Engineer: The target is a DUF4298 domain-containing protein: MSIPERIKKIEKMEKILDEHNLRLGRLKKALDEFKQHQKEYSELKDYYLKGEYLRDVESFDKGEFPTDLKCGVLSEDAVFNLIGDNFNMAVEMLEVATAIIKAH

The starting design is a 77-residue minibinder: QNSSPPRRKLQRLIGLPPPAQERLERWGRAIRRDAAELQRILASGRAEEPDNYREVVRLLEEMLENAYAIRREMAAQ

The predicted pose of the binder on its target:
């Protein structure tokens, strides 16, 4: 391979190195924040599954809350979908981790 | 007050039939067992050795298969 061709490849590799370092930094920050939020997510999941949600839906249906209360959490879908989405994210993390390790 | 129908989506999570609940518990236990073994290999500092590397890949693939099974079971409810 000629010297000019080797220089061009070095420049391409340097760009890949820089871009991958940037992506790793962004992912690490997002992952740390996601991990820190899992305790609060578990609290919301327990609220939905362990009786409080159903009690509050019953109170909502009876008109016992202010009409301007933001209560999307009482919808049938919001927390249900979030629980599935959280599990699907765990599956995706396993898929990506497995692919990275297999290619190592 | 009108009686509302039970919340169907909540019921799909908390009212699983006993066979479905048993399958979910089995898959979950298998994942936790594999995760503990993976952590032990990683903590040994010898994950790079060829036999340990292959075992790490096997454990990850098994955990993924069990996670897929859980997702399929929940989608079927």
């Amino acid at each position: 391979m000629s010297i000019p061709e080797r220089i061009k490849k070095i420049e391409k590799m340097e760009k890949i190195l820089d871009e991958h370092n940037l992506r790793l930094g962004r992912l690490k920050k997002a992952l740390d924040e996601f991990k820190q939020h899992q305790k609060e997510y578990s609290e919301l999941k327990d609220y939905y599954l362990k009786g409080e949600y159903l009690r509050d839906v019953e109170s909502f249906d009876k008109g016992e809350f202010p009409t301007d209360l933001k209560c999307g959490v009482l919808s049938e879908d919001a927390v249900f979908n979030l629980i599935g989405d959280n599990f699907n994210m765990a599956v995706e993390m396993l898929e990506v981790a497995t692919a990275i390790i297999k290619a190592h | 007050q009108n009686s509302s129908p039970p919340r169907r989506k909540l019921q799909r999570l908390i009212g699983l039939p006993p066979p479905a609940q048993e399958r979910l518990e089995r898959w979950g236990r298998a994942i936790r067992r594999d995760a503990a073994e993976l952590q032990r290999i990683l903590a040994s500092g010898r994950a790079e050795e060829p036999d340990n590397y292959r075992e790490v890949v096997r454990l990850l693939e098994e955990m993924l298969e069990n996670a897929y099974a859980i997702r399929r079971e929940m989608a079927a409810q």

Where do they meet?

Analyst: The binder's first helix and preceding loop lie against target Y48, L49, Y53, L54, V57, E76, D77 and F80. Its third helix follows the target from F87 to K102. All structures and binding outcomes here are computed predictions, not measurements. Each mutant is compared with its parent, the best design so far.

Engineer: Does A67→L disrupt the binder's association with the target?

Analyst: Yes, predicted association weakens. In the third helix, A67 only grazes target F87, V91 and L94. Leucine offers more hydrophobic surface, yet this mutant has no reliable placement, so the contacts cannot explain it.

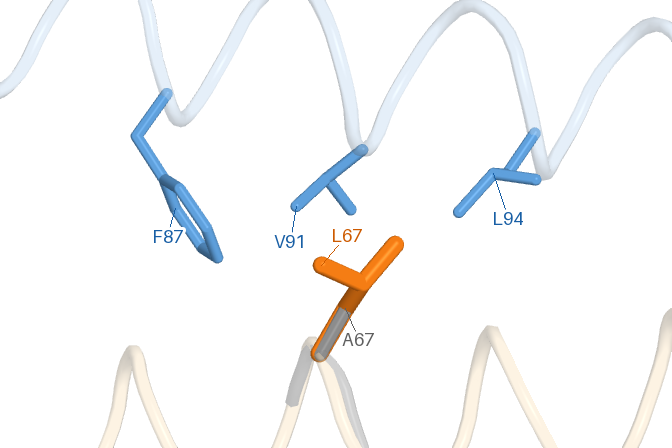
A67→L overlaid on the parent's pose, with the old side chain gray, the new one orange, and target F87, V91 and L94 blue. Each close-up shows one of several predicted models, with close polar atoms joined by dashes; the discussion ignores those that don't recur across predictions.

Engineer: Thinking about L10→I with Y53→L for the binder. Worth it?

Analyst: Probably, yes. A gain in binding is predicted, and this becomes the parent. In the first helix, I10 keeps leucine's contacts with target Y48, L49 and Y53 and adds L54. In the third, binder position 53 gives up hydrogen bonds to the backbone of target I101 and K102 and just brushes I101 and H104. This mutant cannot separate the swaps' effects.

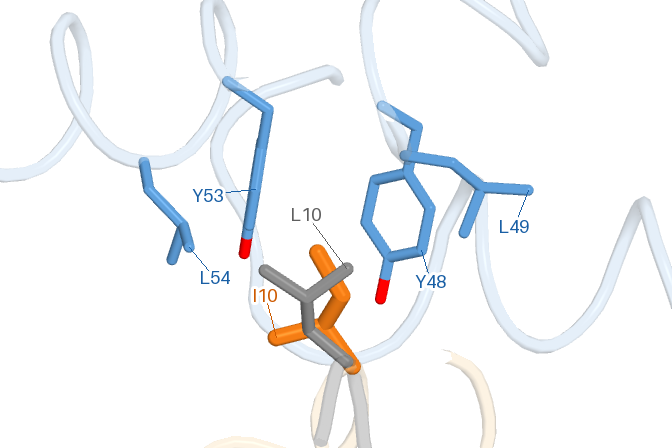
L10→I beside target Y48, L49, Y53 and L54.

Engineer: Is I10→L with L13→E deleterious to binding?

Analyst: Yes, severely so in the prediction, with no dependable bound arrangement. The parent's L13 rests against target L49 and F80. Putting a charge on that greasy patch is probably costly, though the swap at position 10 may contribute.

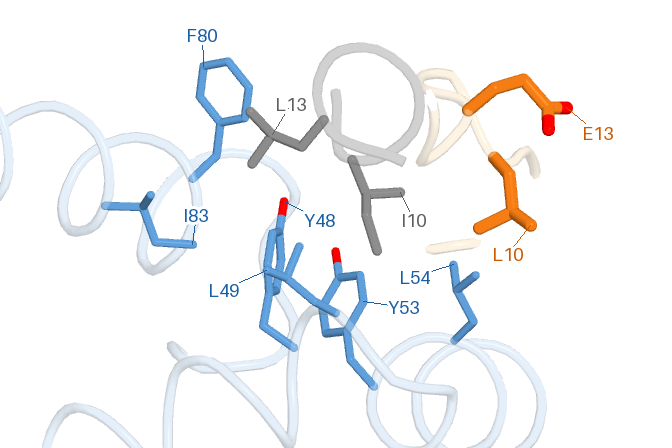
I10→L and L13→E overlaid on the parent's pose, near target Y48, L49, Y53, L54, F80 and I83.

Engineer: How do Y68→L and R71→H affect recognition of the target?

Analyst: Predicted recognition suffers. Binder Y68 lies against target V91 and E95 and hydrogen-bonds to E95, whereas leucine only skims V91. H71 gains a hydrogen bond to target N88, which arginine hardly reaches, but that apparently cannot compensate.

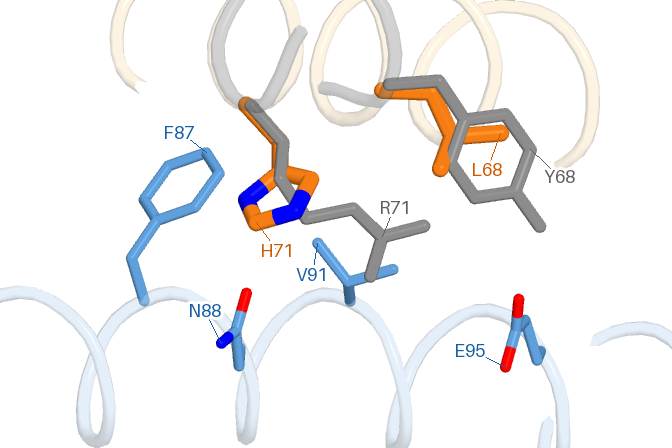
Y68→L and R71→H beside target F87, N88, V91 and E95.

Engineer: Do L13→G and R71→Q disrupt association?

Analyst: Yes, modelled association falls sharply, and no convincing pose emerges. Glycine removes the side chain covering target L49 and F80 and tends to loosen helices. That seems the likelier cause, since R71 only brushes target F87, N88 and V91, but neither swap is isolated.

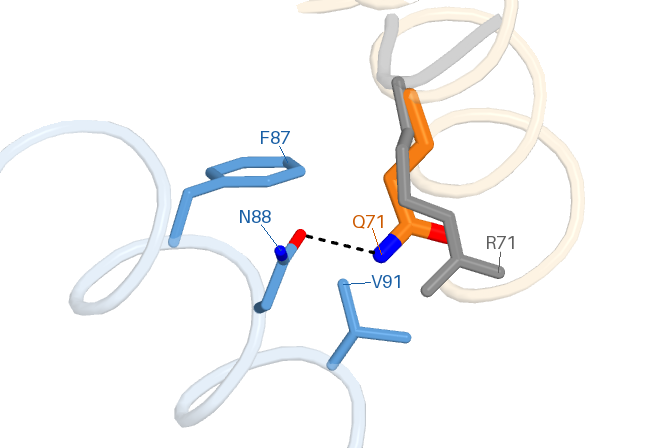
R71→Q beside target F87, N88 and V91.

Engineer: Is K9→S worth making?

Analyst: Not for binding; little change is expected, and the parent stays. Serine keeps the backbone hydrogen bond to target E76 and the packing against E76 and F80. A hydrogen bond replaces lysine's salt bridge to target D77, suggesting the charge is dispensable.

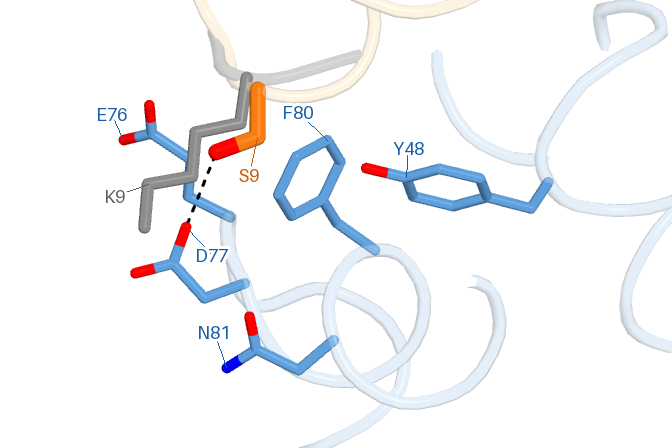
K9→S among target Y48, E76, D77, F80 and N81.

Engineer: Is A67→L deleterious on the current parent?

Analyst: No, it is predicted to be advantageous, and it is kept. Alanine contacts target F87, while leucine spans F87 and V91, plausibly covering that hydrophobic surface better. The same swap hurts the starting design, so its value appears to depend on L10→I, Y53→L or both.

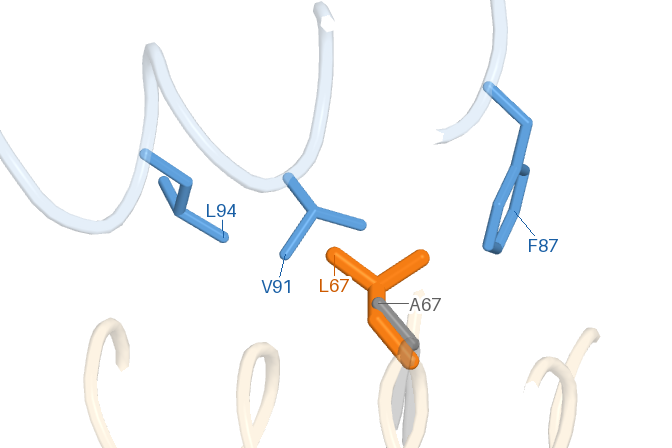
A67→L beside target F87, V91 and L94.

Engineer: Could you help me understand what L60→M does to recognition?

Analyst: Recognition improves in the model, making this the parent. In the third helix, L60 meets target L94 and T98. Methionine retains both and adds A97 and I101, probably because its longer, flexible chain reaches farther along the target helix.

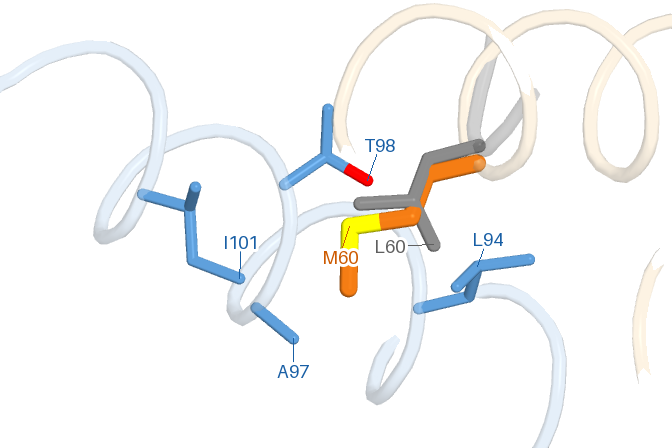
L60→M beside target L94, A97, T98 and I101.

Engineer: Does Q11→E disrupt association?

Analyst: Yes, predicted association drops. Neither residue at this first-helix position holds a lasting target contact, but binder K9 loses its packing against target D77, and binder R12 against target F80. Added negative charge near acidic E76 and D77 on the target may be unfavorable.

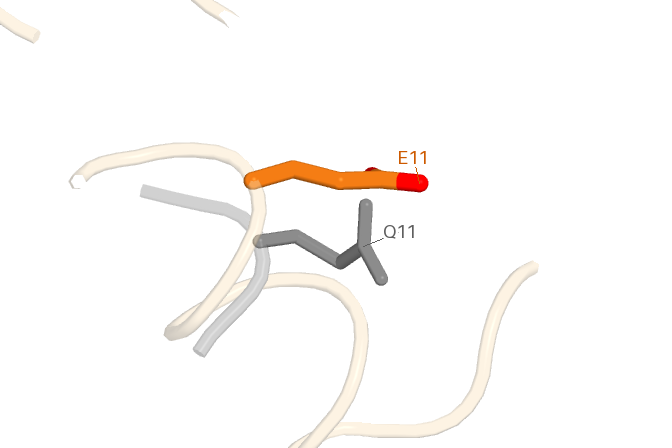
Q11→E, with no target residue close enough to draw.

Engineer: Thinking about S4→N with M60→V. Worth it?

Analyst: Probably not; binding is predicted to fall steeply. Loop position 4 has no stable target contact either way. V60 keeps target L94 and T98 but loses A97 and I101. Its shorter reach is the likely problem, though the swaps come together.

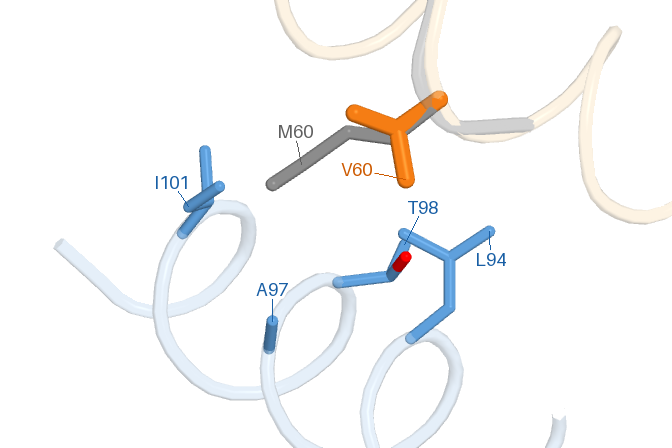
M60→V beside target L94, A97, T98 and I101.

Engineer: Is R8→F with K9→Y deleterious?

Analyst: Yes, strongly, by prediction, and the mutant cannot be placed with confidence. The parent's R8 forms a salt bridge with target D61, and its K9 with target D77. Two bulky, uncharged rings plausibly suit this acidic region poorly. Since serine is tolerated at position 9, losing that charge alone is an unlikely explanation.

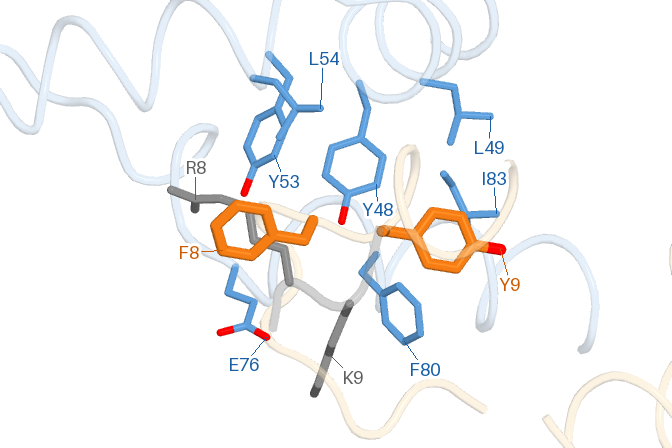
R8→F and K9→Y overlaid on the parent's pose, near target Y48, L49, Y53, L54, E76, F80 and I83.

Engineer: What happens to recognition with P5→N and L67→R?

Analyst: Predicted recognition suffers badly, with no trustworthy pose. Loop residue P5 merely grazes target E76, whereas L67 covers target F87 and V91. A charge on that nonpolar patch is the obvious suspect, although losing proline's rigidity could also matter.

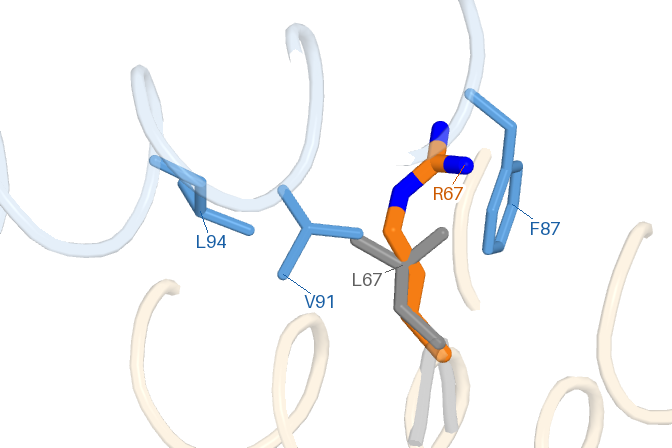
L67→R beside target F87, V91 and L94.

Engineer: Does I10→L alone disrupt association?

Analyst: Yes, computed association weakens. Both isomers touch target Y48, L49, Y53 and L54, but binder R12 loses target F80. This single swap supports isoleucine here, perhaps because its branching seats the first helix better.

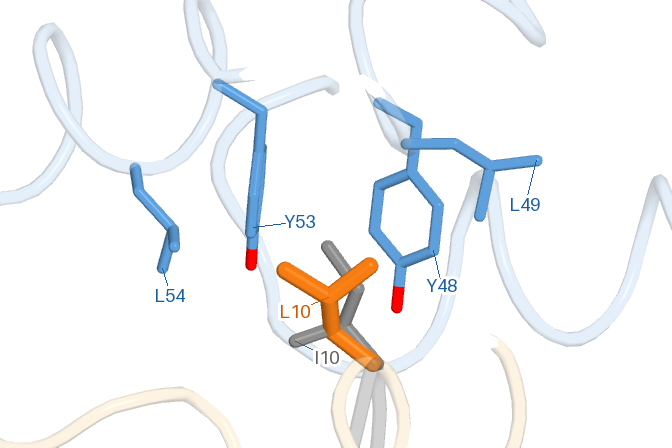
I10→L beside target Y48, L49, Y53 and L54.

Engineer: Would R12→Y be worthwhile?

Analyst: Probably not; a large loss of binding is expected. Tyrosine lies against target F80 as arginine does, and binder L13 even gains target I83. The contacts do not account for the loss.

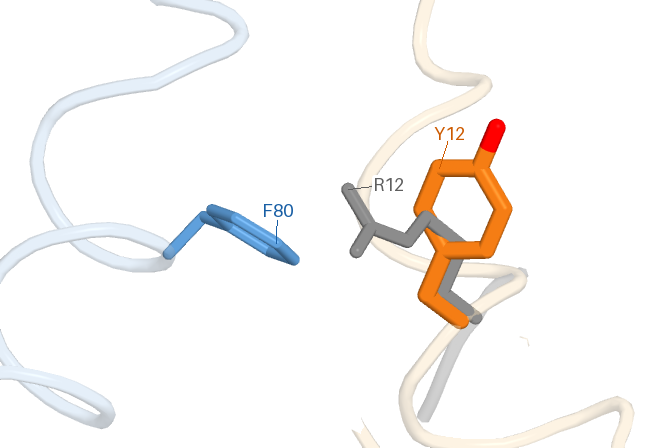
R12→Y beside target F80.

Engineer: Is Q21→R with V56→L deleterious?

Analyst: No, the pair is predicted to help, and both swaps carry forward. Position 21, in the second helix, has no persistent target contact either way. Position 56, in the third, loses its contact with target I101, while binder L53 settles against target H104. The benefit may be indirect, and neither swap can claim it alone.

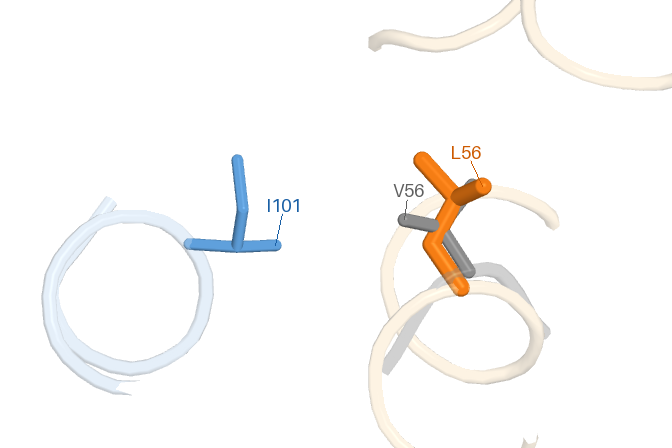
V56→L beside target I101.

Engineer: How well does the binder recognise the target with A20→V and E62→D?

Analyst: Predicted recognition looks essentially the same, so the parent stands. These positions, in the second and third helices, make no sustained target contact before or after. Binder R7 picks up target L54 without evident benefit.

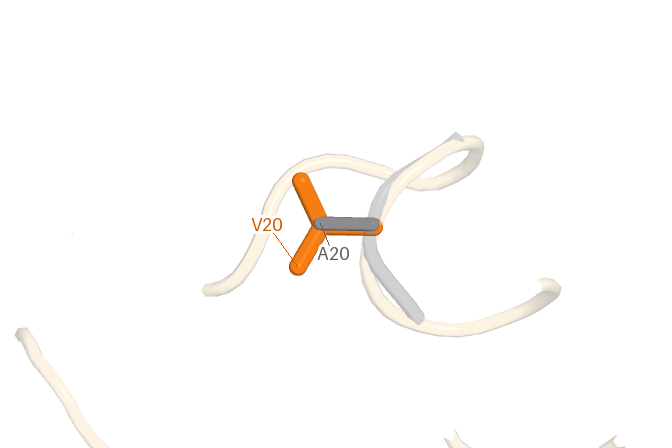
A20→V, with no target residue close enough to draw.

Engineer: Does P6→L disrupt association?

Analyst: Yes, heavily, according to the prediction. Loop residue P6 has no regular partner, while leucine reaches target Y53, L54, V57 and E76. However, binder K9 loses its backbone hydrogen bond to target E76 and its packing against E76 and D77. The new contacts seem to displace a more valuable anchor.

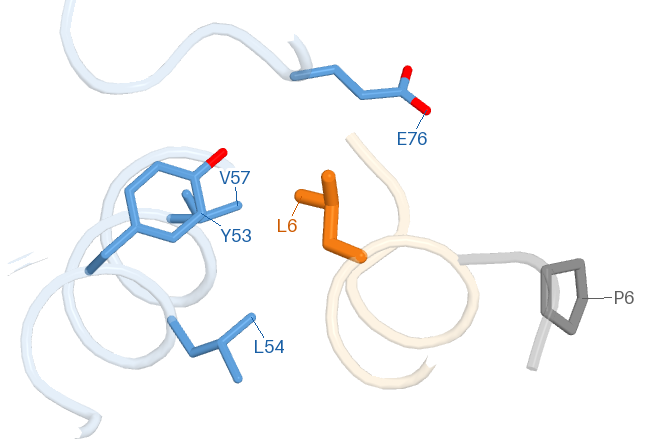
P6→L with the old binder overlaid on the new pose, near target Y53, L54, V57 and E76.

Engineer: Thinking about I10→Y with V57→I in the binder. Worth it?

Analyst: Probably not; predicted binding is far weaker. Position 10 still meets target Y48, L49, Y53 and L54, and position 57 still meets target I101 and K102. Yet binder K9 loses its hydrogen bond and packing with target E76, and binder R12 loses target F80. Tyrosine's bulk may shift the first helix, though V57→I could share the blame.

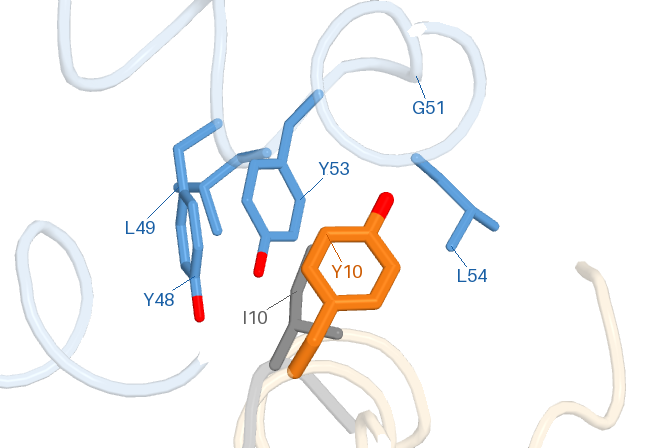
I10→Y beside target Y48, L49, G51, Y53 and L54.

Engineer: Is M63→W deleterious?

Analyst: Yes, it is predicted to be highly deleterious. Both side chains contact target L94 from the third helix, so the contacts leave this unexplained. The rigid indole may fit less well than flexible methionine.

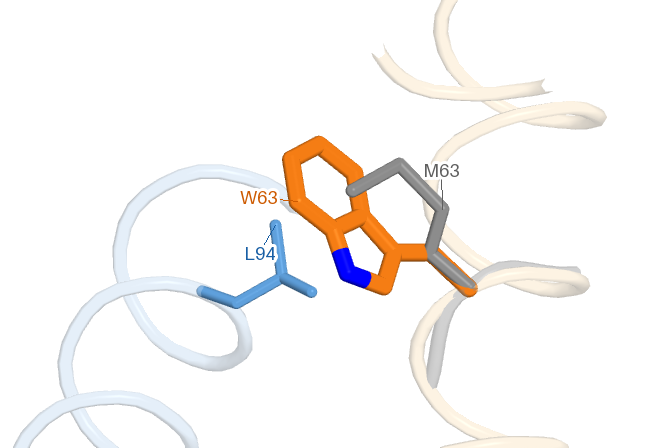
M63→W beside target L94.

Engineer: Which design comes out best overall?

Analyst: The one carrying L10→I, Q21→R, Y53→L, V56→L, L60→M and A67→L. Its predicted binding is far better than the starting design's, and its interface is modelled with confidence: QNSSPPRRKIQRLIGLPPPARERLERWGRAIRRDAAELQRILASGRAEEPDNLRELVRLMEEMLENLYAIRREMAAQ

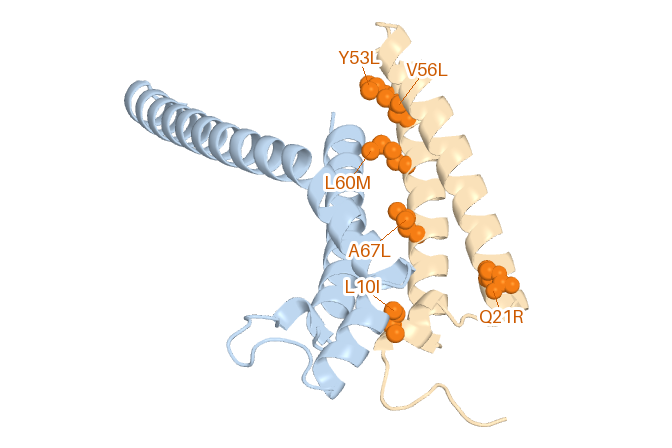
The whole final complex, with the target pale blue, the binder pale orange, and side chains that differ from the start as orange spheres.

Engineer: So what does this target want from a binder?

Analyst: The predictions favor two well-fitted hydrophobic patches with polar edges. In the first helix, that means isoleucine at 10 against target Y48, L49, Y53 and L54, leucine at 13 against L49 and F80, and arginine rather than tyrosine at 12. Binder R8 pairs with target D61. Position 9 accepts lysine or serine, both preserving the backbone hydrogen bond to target E76.

Along the third helix, they favor methionine at 60 reaching target A97 and I101, methionine rather than tryptophan at 63, and, once binder I10 and L53 are present, leucine at 67 over target F87 and V91. At the edges, binder E61, Y68 and R71 make polar contacts with target K102, E95 and N88, respectively.

They disfavor leucine at 6 and glutamate at 11. Paired swaps also argue, less certainly, against charge at 13 or 67, glycine at 13, valine at 60, leucine at 68 and aromatic rings at 8 through 10. Extra contacts alone do not ensure better predicted binding, especially when they come at the expense of the hold on target E76.